Substitutions in a nanobody against a SnoaL-like protein

The target is a SnoaL-like domain-containing protein, with this sequence: MTAKELVKDFYKSNAFLDSKLLDIYMHADVSLDWNSSKGFIQMNKEEMVKIIDQMSKAYHSSRIYITHLLEDNNKITVRYNHYVKTIENPREEMILANFMVIWEIKDEKLYRGFQMSQLS

The starting nanobody is: QVQLVESGGGLVQAGGSLRLSCAASGSISNMIEVGWYRQAPGKQREVVATSYFGYFTFYADSVKGRFTISRDNDKNTVDLQMNNLKPEDTADYYCRAVRGSPRGRSTDYWGQGTQVTVSS

Predicted complex (target, then binder):
């Protein structure tokens, strides 16, 4: 699986609602730096598991719409929109944010992420 | 339409504690953001604490470690526990809720406010 295919597969997976899937995609020493509209967040793998576990309690569906997927050497850039439906209002889809992220790949896993988002 | 009503404000000595509560007249489950803002006399309204996506919490630097936001979707309430209060915390405190939509943020709800005065 190429680096580009690995990243695409991750964002199309159910990993955003099922933390058990993270081991398929994430390096054990993964980190994500995220500049959001509300502030800076840095996450390791354990923190990602906690976030996904809490998201699964609030949302019954998660849909990633990839607009761009670009590769330059060992770096993959993804621009995507993240949509969810809540368990309590499952007929109403809402957007969480629009994202852009650069992933660095190591040992065929996502290793370092650098993410920005807007509207959240 | 959702109405937000704040309670719990009052006069407190420096070093004391207060708990503010925001009661919503309808469901807050589909709110992309719920939180607390404040406005001191002669100053612009500023963010204090927000619960974003139900799981990401953001605190102003001036209140980190002293204030805790909590959300109860069953009771449709958003509370702000304020500990170790300082005279600088004197302000009108406002509850805010933002409804999400497929295109972003659709409706912005504000309460009428509750006054907090911290005497030295």
């Amino acid at each position: 699986m190429t680096a580009k295919e690995l990243v695409k597969d991750f964002y199309k997976s159910n990993a955003f609602l099922d933390s058990k899937l993270l081991d398929i995609y994430m390096h054990a020493d993964v980190s994500l730096d995220w500049n959001s509209s509300k502030g800076f967040i840095q996450m390791n793998k354990e923190e990602m598991v906690k976030i996904i576990d809490q998201m699964s309690k609030a949302y019954h569906s998660s849909r990633i719409y990839i607009t761009h997927l670009l590769e330059d050497n060992n770096k993959i850039t993804v621009r995507y929109n993240h949509y969810v439906k809540t368990i309590e209002n499952p007929r109403e889809e809402m957007i969480l944010a629009n994202f852009m992220v650069i992933w660095e790949i190591k040992d065929e896993k996502l290793y370092r992420g650098f993410q920005m988002s807007q509207l959240s | 339409q959702v109405q937000l009503v704040e309670s719990g404000g009052g006069l407190v000595q420096a070093g004391g504690s207060l708990r503010l509560s925001c009661a919503a007249s309808g469901s807050i489950s589909n709110m992309i953001e719920v939180g607390w803002y404040r406005q001191a006399p002669g100053k612009q309204r500023e963010v204090v604490a927000t619960s974003y996506f139900g799981y990401f919490t953001f605190y102003a630097d001036s209140v980190k470690g002293r204030f805790t936001i909590s959300r109860d979707n069953d009771k449709n309430t958003v509370d702000l526990q304020m500990n170790n209060l300082k005279p600088e915390d004197t302000a009108d405190y406002y509850c805010r809720a933002v409804r999400g939509s497929p295109r972003g943020r659709s409706t912005d709800y504000w309460g009428q406010g509750t006054q907090v005065t911290v005497s030295s």

All structures and binding outcomes here are computational estimates, and none has been measured. Numbering runs sequentially along each chain, without an antibody scheme.

The nanobody presents a row of aromatic CDR2 residues. Tyr52 and Phe53 lie near the target's terminal Ser120, Tyr55 meets its helical Gln54, Phe56 rests on Trp34, Ile41 and Ile51, and Phe58 covers Lys38, Gly39 and Ile41. In CDR1, Ser29 hydrogen-bonds to target Glu88 and Glu33 forms a salt bridge with target Lys38, while CDR3 reaches the target backbone at Ile95 and Leu119. This is the initial working design, the one that each variant is made from and compared with until a better one replaces it.

The first design is Tyr52Asp/Phe53Asn. Tyr52 packs against target Lys38 and hydrogen-bonds to Ser120, and Phe53 touches Leu96 and Ser120. Computed binding goes down sharply, and no reliable pose emerges. Two small polar groups probably cannot replace the packing of two rings.

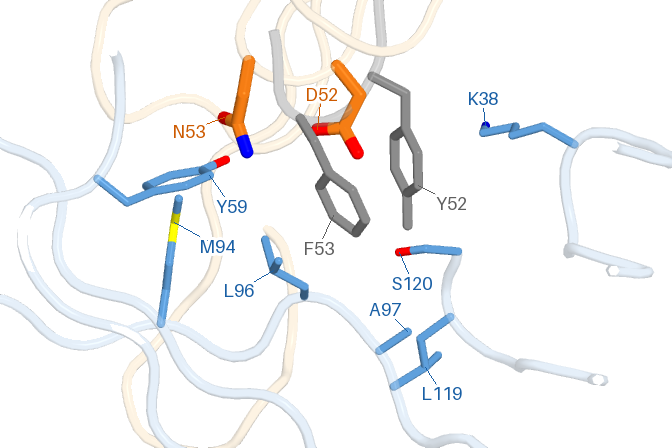
Tyr52Asp/Phe53Asn laid onto the earlier pose near target Lys38, Leu96 and Ser120, with old side chains gray, new ones orange and target residues blue. Each close-up shows one of several predicted models, with close polar atoms joined by dashes; the text follows the consensus of the predictions, so the two can differ.

Phe58Trp/Gly100Asp enlarges the ring lying on target Lys38, Gly39 and Ile41, and adds a charge at a CDR3 position that only brushes Met94. The pair is predicted to be severely damaging. The model cannot place the binder with confidence, so crowding by the indole and an unpartnered carboxylate both remain possible causes.

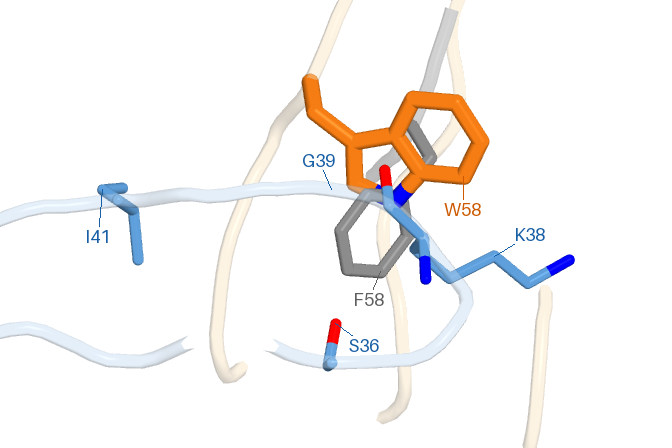
Phe58Trp beside target Ser36, Lys38, Gly39 and Ile41.

In Phe56Tyr/Pro102Ile, the original phenylalanine sits on target Trp34, Ile41 and Ile51, while the proline grazes Tyr83 and residues 93 to 95. This design is expected to reduce affinity, and its pose is uncertain. A hydroxyl may be costly to bury in that nonpolar patch, or losing proline may loosen CDR3.

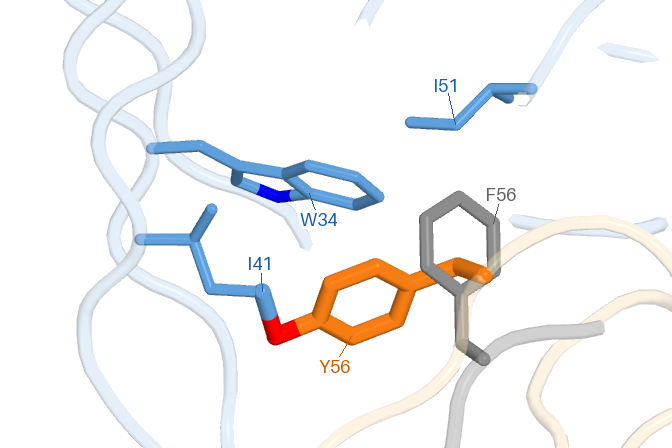
Phe56Tyr with target Trp34, Ile41 and Ile51.

Tyr52Asp/Pro102Asn removes the tyrosine from target Lys38 and Ser120, along with the same lightly engaged proline. The prediction is deleterious, with no dependable pose. Aspartate might seem a natural partner for Lys38, but neither design containing Asp52 shows a benefit, perhaps because nonpolar packing matters more here.

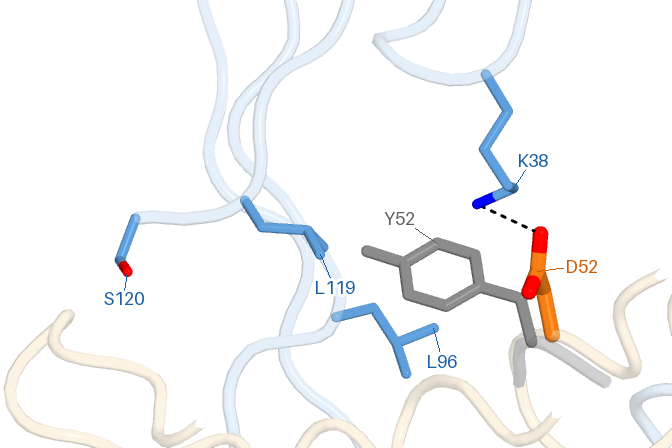
Tyr52Asp near target Lys38, Leu96, Leu119 and Ser120.

Asn30Arg/Tyr55Ile changes a CDR1 residue that hardly reaches target Asn89, Glu92 and Met94, and the tyrosine resting on Gln54. Computed binding goes up, and this becomes the working design. Arg30 packs against and hydrogen-bonds to Asn89 and forms a salt bridge with Glu92, while Ile55 touches both Gln54 and Met55. A longer reach toward the acidic loop and a closer nonpolar fit on the helix could each contribute.

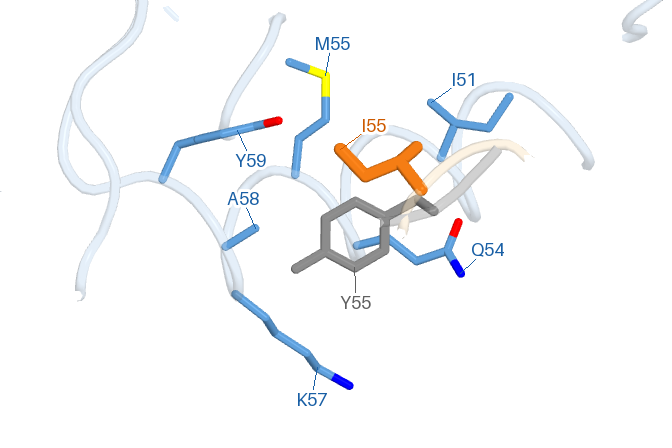
Tyr55Ile against target Ile51, Gln54 and Met55.

Next comes Phe56Met/Pro102Ser. In the new working design, Phe56 contacts target Trp34 and Ile51, and Pro102 is only marginally in touch with Tyr83, Glu93 and Met94. A large loss of affinity is expected, and no pose is trustworthy. Methionine is hydrophobic but may lack the flat surface this patch needs, although the proline change could also be responsible.

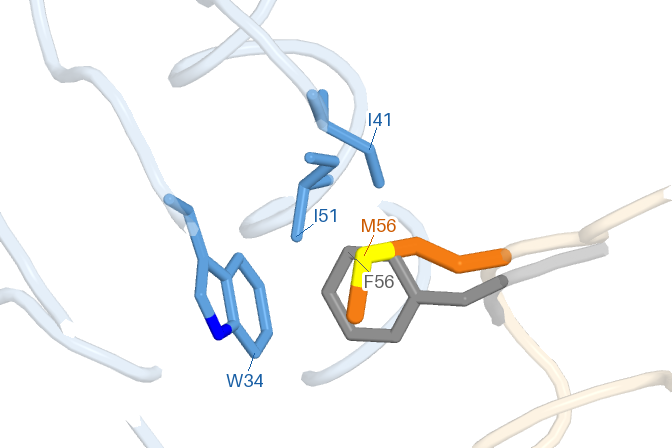
Phe56Met with target Trp34, Ile41 and Ile51.

Ser29Asp/Phe58Leu replaces a serine that touches target Glu88 and hydrogen-bonds to Asn89, and the ring on Lys38 and Ile41. The combination is predicted to be damaging. The binder adopts a different pose, with Asp29 in a salt bridge to Lys38 and Leu58 on Gln54 and Lys57. Repulsion from Glu88 or weaker packing at position 58 may have unsettled the original arrangement.

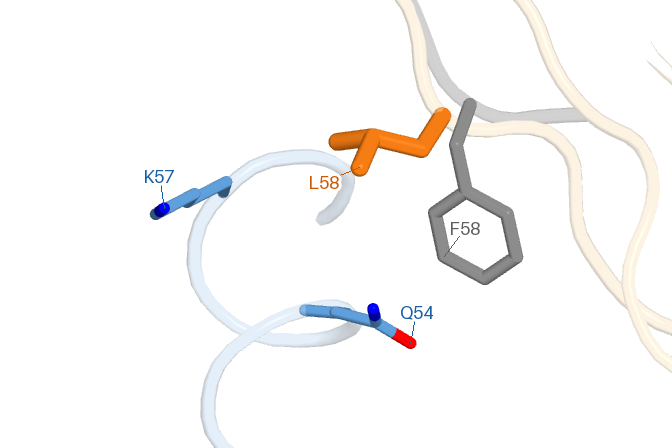
Phe58Leu near target Gln54 and Lys57, with the old binder laid onto the new pose.

Tyr52Trp/Phe56Asn alters Tyr52, now in only faint contact with target Leu119 and Ser120, and Phe56, which lies on Trp34 and Ile51. Computed binding drops steeply, leaving the placement unresolved. An amide is a poor chemical match for that hydrophobic patch, and tryptophan may be too bulky at 52.

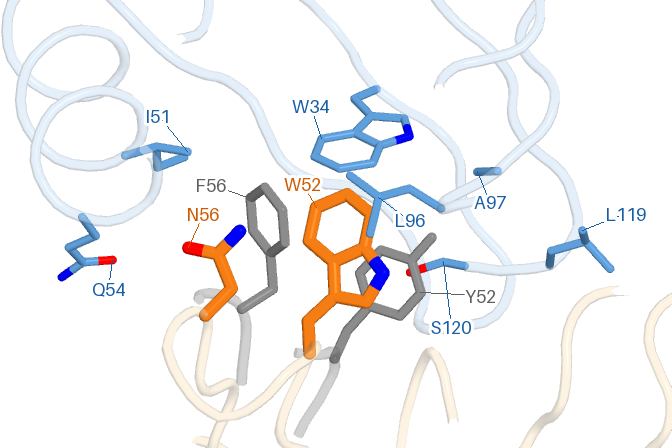
Tyr52Trp/Phe56Asn among target Trp34, Ile51, Leu119 and Ser120.

With Phe58Met/Pro102Trp, the ring on target Lys38 and Ile41 becomes a flexible chain, and the proline at the fringe of Tyr83, Glu93 and Met94 becomes a large aromatic. The result is predicted to be strongly deleterious. Lacking a credible pose, the model cannot distinguish lost packing from a distorted CDR3.

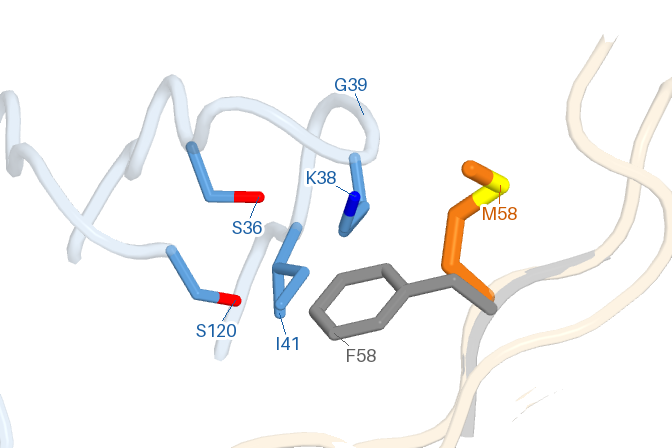
Phe58Met laid onto the earlier pose beside target Lys38, Gly39 and Ile41.

Phe56Tyr/Phe58Tyr adds a hydroxyl to each of two rings, one on target Trp34 and Ile51, the other on Lys38 and Ile41. This is expected to reduce affinity greatly, and the binder finds no well-defined position. Since both rings are retained, at least one site seems to lack room or a hydrogen-bond partner for the extra oxygen.

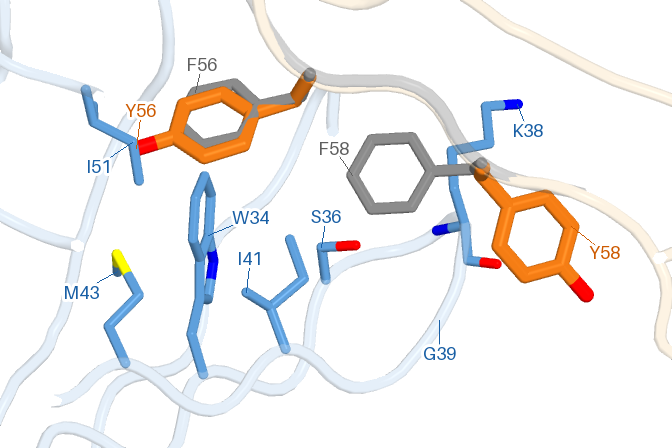
Phe56Tyr/Phe58Tyr laid onto the earlier pose near target Trp34, Lys38, Ile41 and Ile51.

Tyr52Gln/Phe53Glu involves the tyrosine skimming target Leu119 and Ser120 and the phenylalanine now packed against Tyr59 and Leu96. Computed binding falls a long way, with no reliable pose. As with Tyr52Asp/Phe53Asn, making both positions polar probably strips away hydrophobic contact, and here it may also bury a charge beside Leu96.

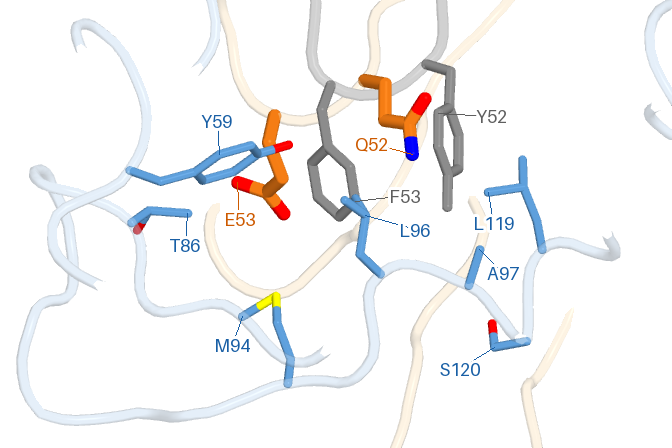
Tyr52Gln/Phe53Glu near target Tyr59, Leu96, Leu119 and Ser120.

Ser29Ala/Arg30Gln acts on CDR1, where the serine touches target Glu88, both residues hydrogen-bond to Asn89, and the arginine pairs with Glu92. The substitutions are predicted to be neutral and are not carried forward. Ala29 still rests on Glu88 and Gln30 on Asn89, and framework Asn73 gains contact with Glu88. The lost hydrogen bonds and salt bridge appear dispensable, perhaps because water competes for them.

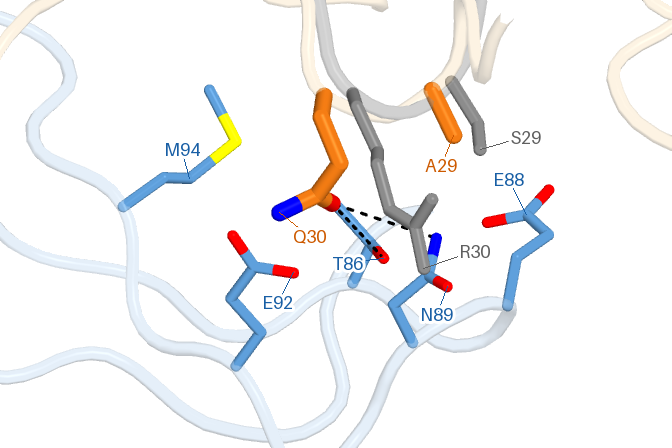
Ser29Ala/Arg30Gln along target Glu88, Asn89 and Glu92.

In Phe53Leu/Ser101Lys, the outgoing ring contacts target Tyr59 and Leu96, and the serine scarcely meets Met94 and Ile95. The pair is predicted to be tolerated, without a gain, so the working design stays. Leu53 keeps the Leu96 contact and makes a backbone hydrogen bond to Tyr59, while Lys101 only grazes Ile95. Binder Tyr52 and Pro102 also settle onto target Trp34 and Tyr83, respectively. Position 53 seems to need hydrophobicity more than aromaticity.

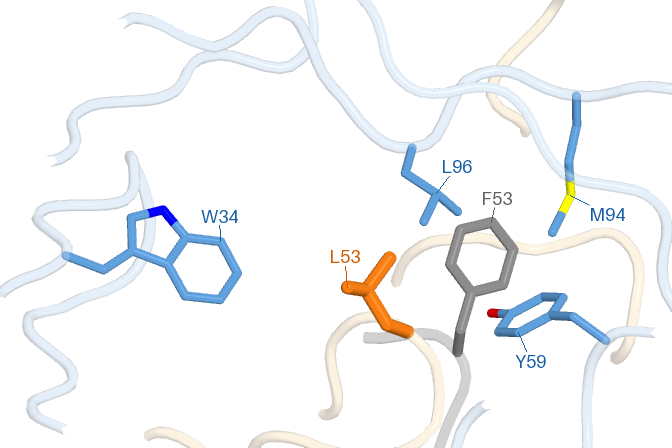
Phe53Leu with target Trp34, Tyr59, Met94 and Leu96.

Ile55Asn/Gly100Trp exchanges the isoleucine on target Gln54 and Met55 and the glycine just within reach of Met94. It is predicted to be highly damaging, and the pose becomes uncertain. Asparagine may give up nonpolar contact with the helix, and tryptophan may not fit where there was no side chain.

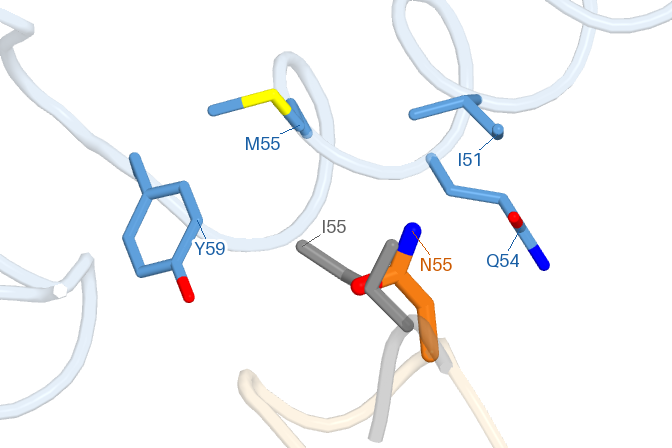
Ile55Asn laid onto the earlier pose by target Ile51, Gln54 and Met55.

Ser29Pro/Gly100Ser changes the serine that contacts target Glu88 and Asn89, and the same glycine near Met94. The pair is expected to enhance affinity and is adopted as the working design. Pro29 packs on Thr86 and Glu88, binder Ser27 takes over the hydrogen bond to Asn89, and Ser100 bonds to the backbone of Ile95. Proline may stiffen CDR1, and serine may be small enough to add a bond without crowding, but their contributions cannot be separated.

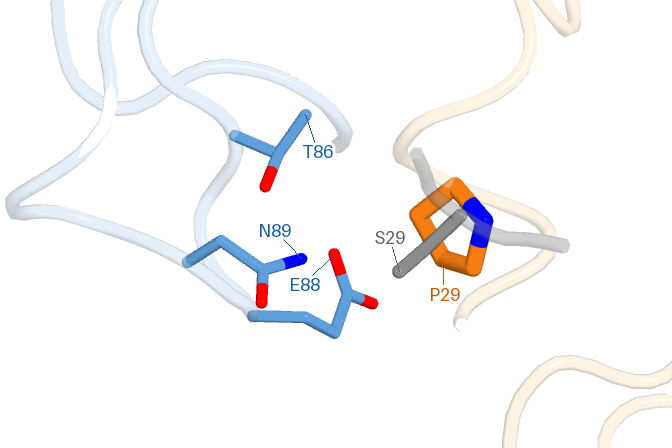
Ser29Pro beside target Thr86, Glu88 and Asn89.

Arg30Gln/Tyr52Leu replaces the arginine that touches target Asn89 and forms a salt bridge with Glu92, and the tyrosine now lying on Trp34, Ser36 and Lys38. Computed binding goes up substantially, and both substitutions are kept. Gln30 packs on Asn89 and hydrogen-bonds to Glu92, Leu52 contacts Trp34 and Lys38, and binder Phe56 gains target Met43. A compact hydrophobe at 52 may let CDR2 seat more closely. The earlier neutral design containing Gln30 points toward leucine as the main contributor, though neither substitution is tested alone.

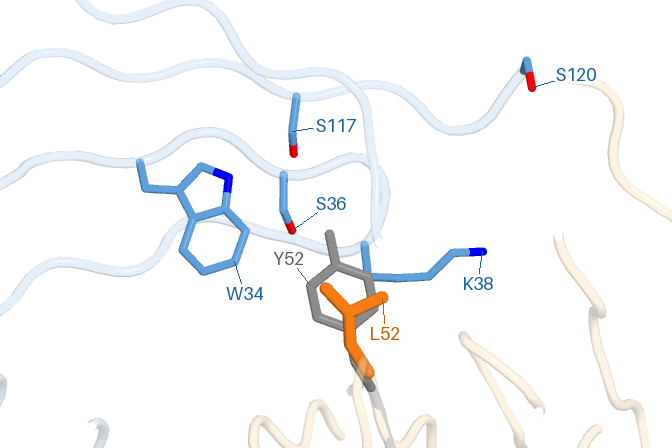
Tyr52Leu against target Trp34, Ser36 and Lys38.

This design is the best overall. It carries Ser29Pro, Asn30Gln, Tyr52Leu, Tyr55Ile and Gly100Ser, has a confidently modelled interface, and is predicted to bind far better than the start. Its sequence is: QVQLVESGGGLVQAGGSLRLSCAASGSIPQMIEVGWYRQAPGKQREVVATSLFGIFTFYADSVKGRFTISRDNDKNTVDLQMNNLKPEDTADYYCRAVRSSPRGRSTDYWGQGTQVTVSS

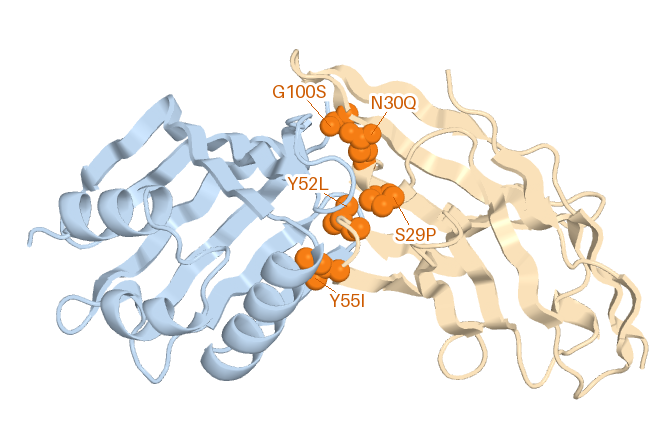
The final complex, with the target pale blue, the binder pale orange and side chains that differ from the start as orange spheres.

For this target, the predictions favor a closely fitted, hydrophobic CDR2. Binder Leu52, Phe53 and Phe56 gather around target Trp34, with Phe53 extending to Leu96 and Phe99, and Phe56 to Ile41, Met43 and Ile51. Ile55 lies along the helix at Ile51, Gln54 and Met55, and Phe58 covers Lys38, Gly39 and Ile41. Leucine suits 52 and is tolerated at 53, whereas phenylalanine is the safest choice at 56 and 58, where every design with a replacement fares worse.

Around this core, the predictions favor proline at 29 and glutamine at 30 against the target's Thr86 to Glu92 stretch, and a small hydrogen-bonding residue at 100 for the Ile95 backbone. The final model also has salt bridges from binder Glu33 to target Lys38 and from binder Arg99 to target Glu92, though neither binder residue is varied. The substitutions to avoid are small polar or charged residues in the CDR2 core, added hydroxyls at 56 and 58, tryptophan at 52, 58 or 100, aspartate at 29 or 100, and replacement of Pro102. Each occurs only in paired substitutions, so these cautions are inferences.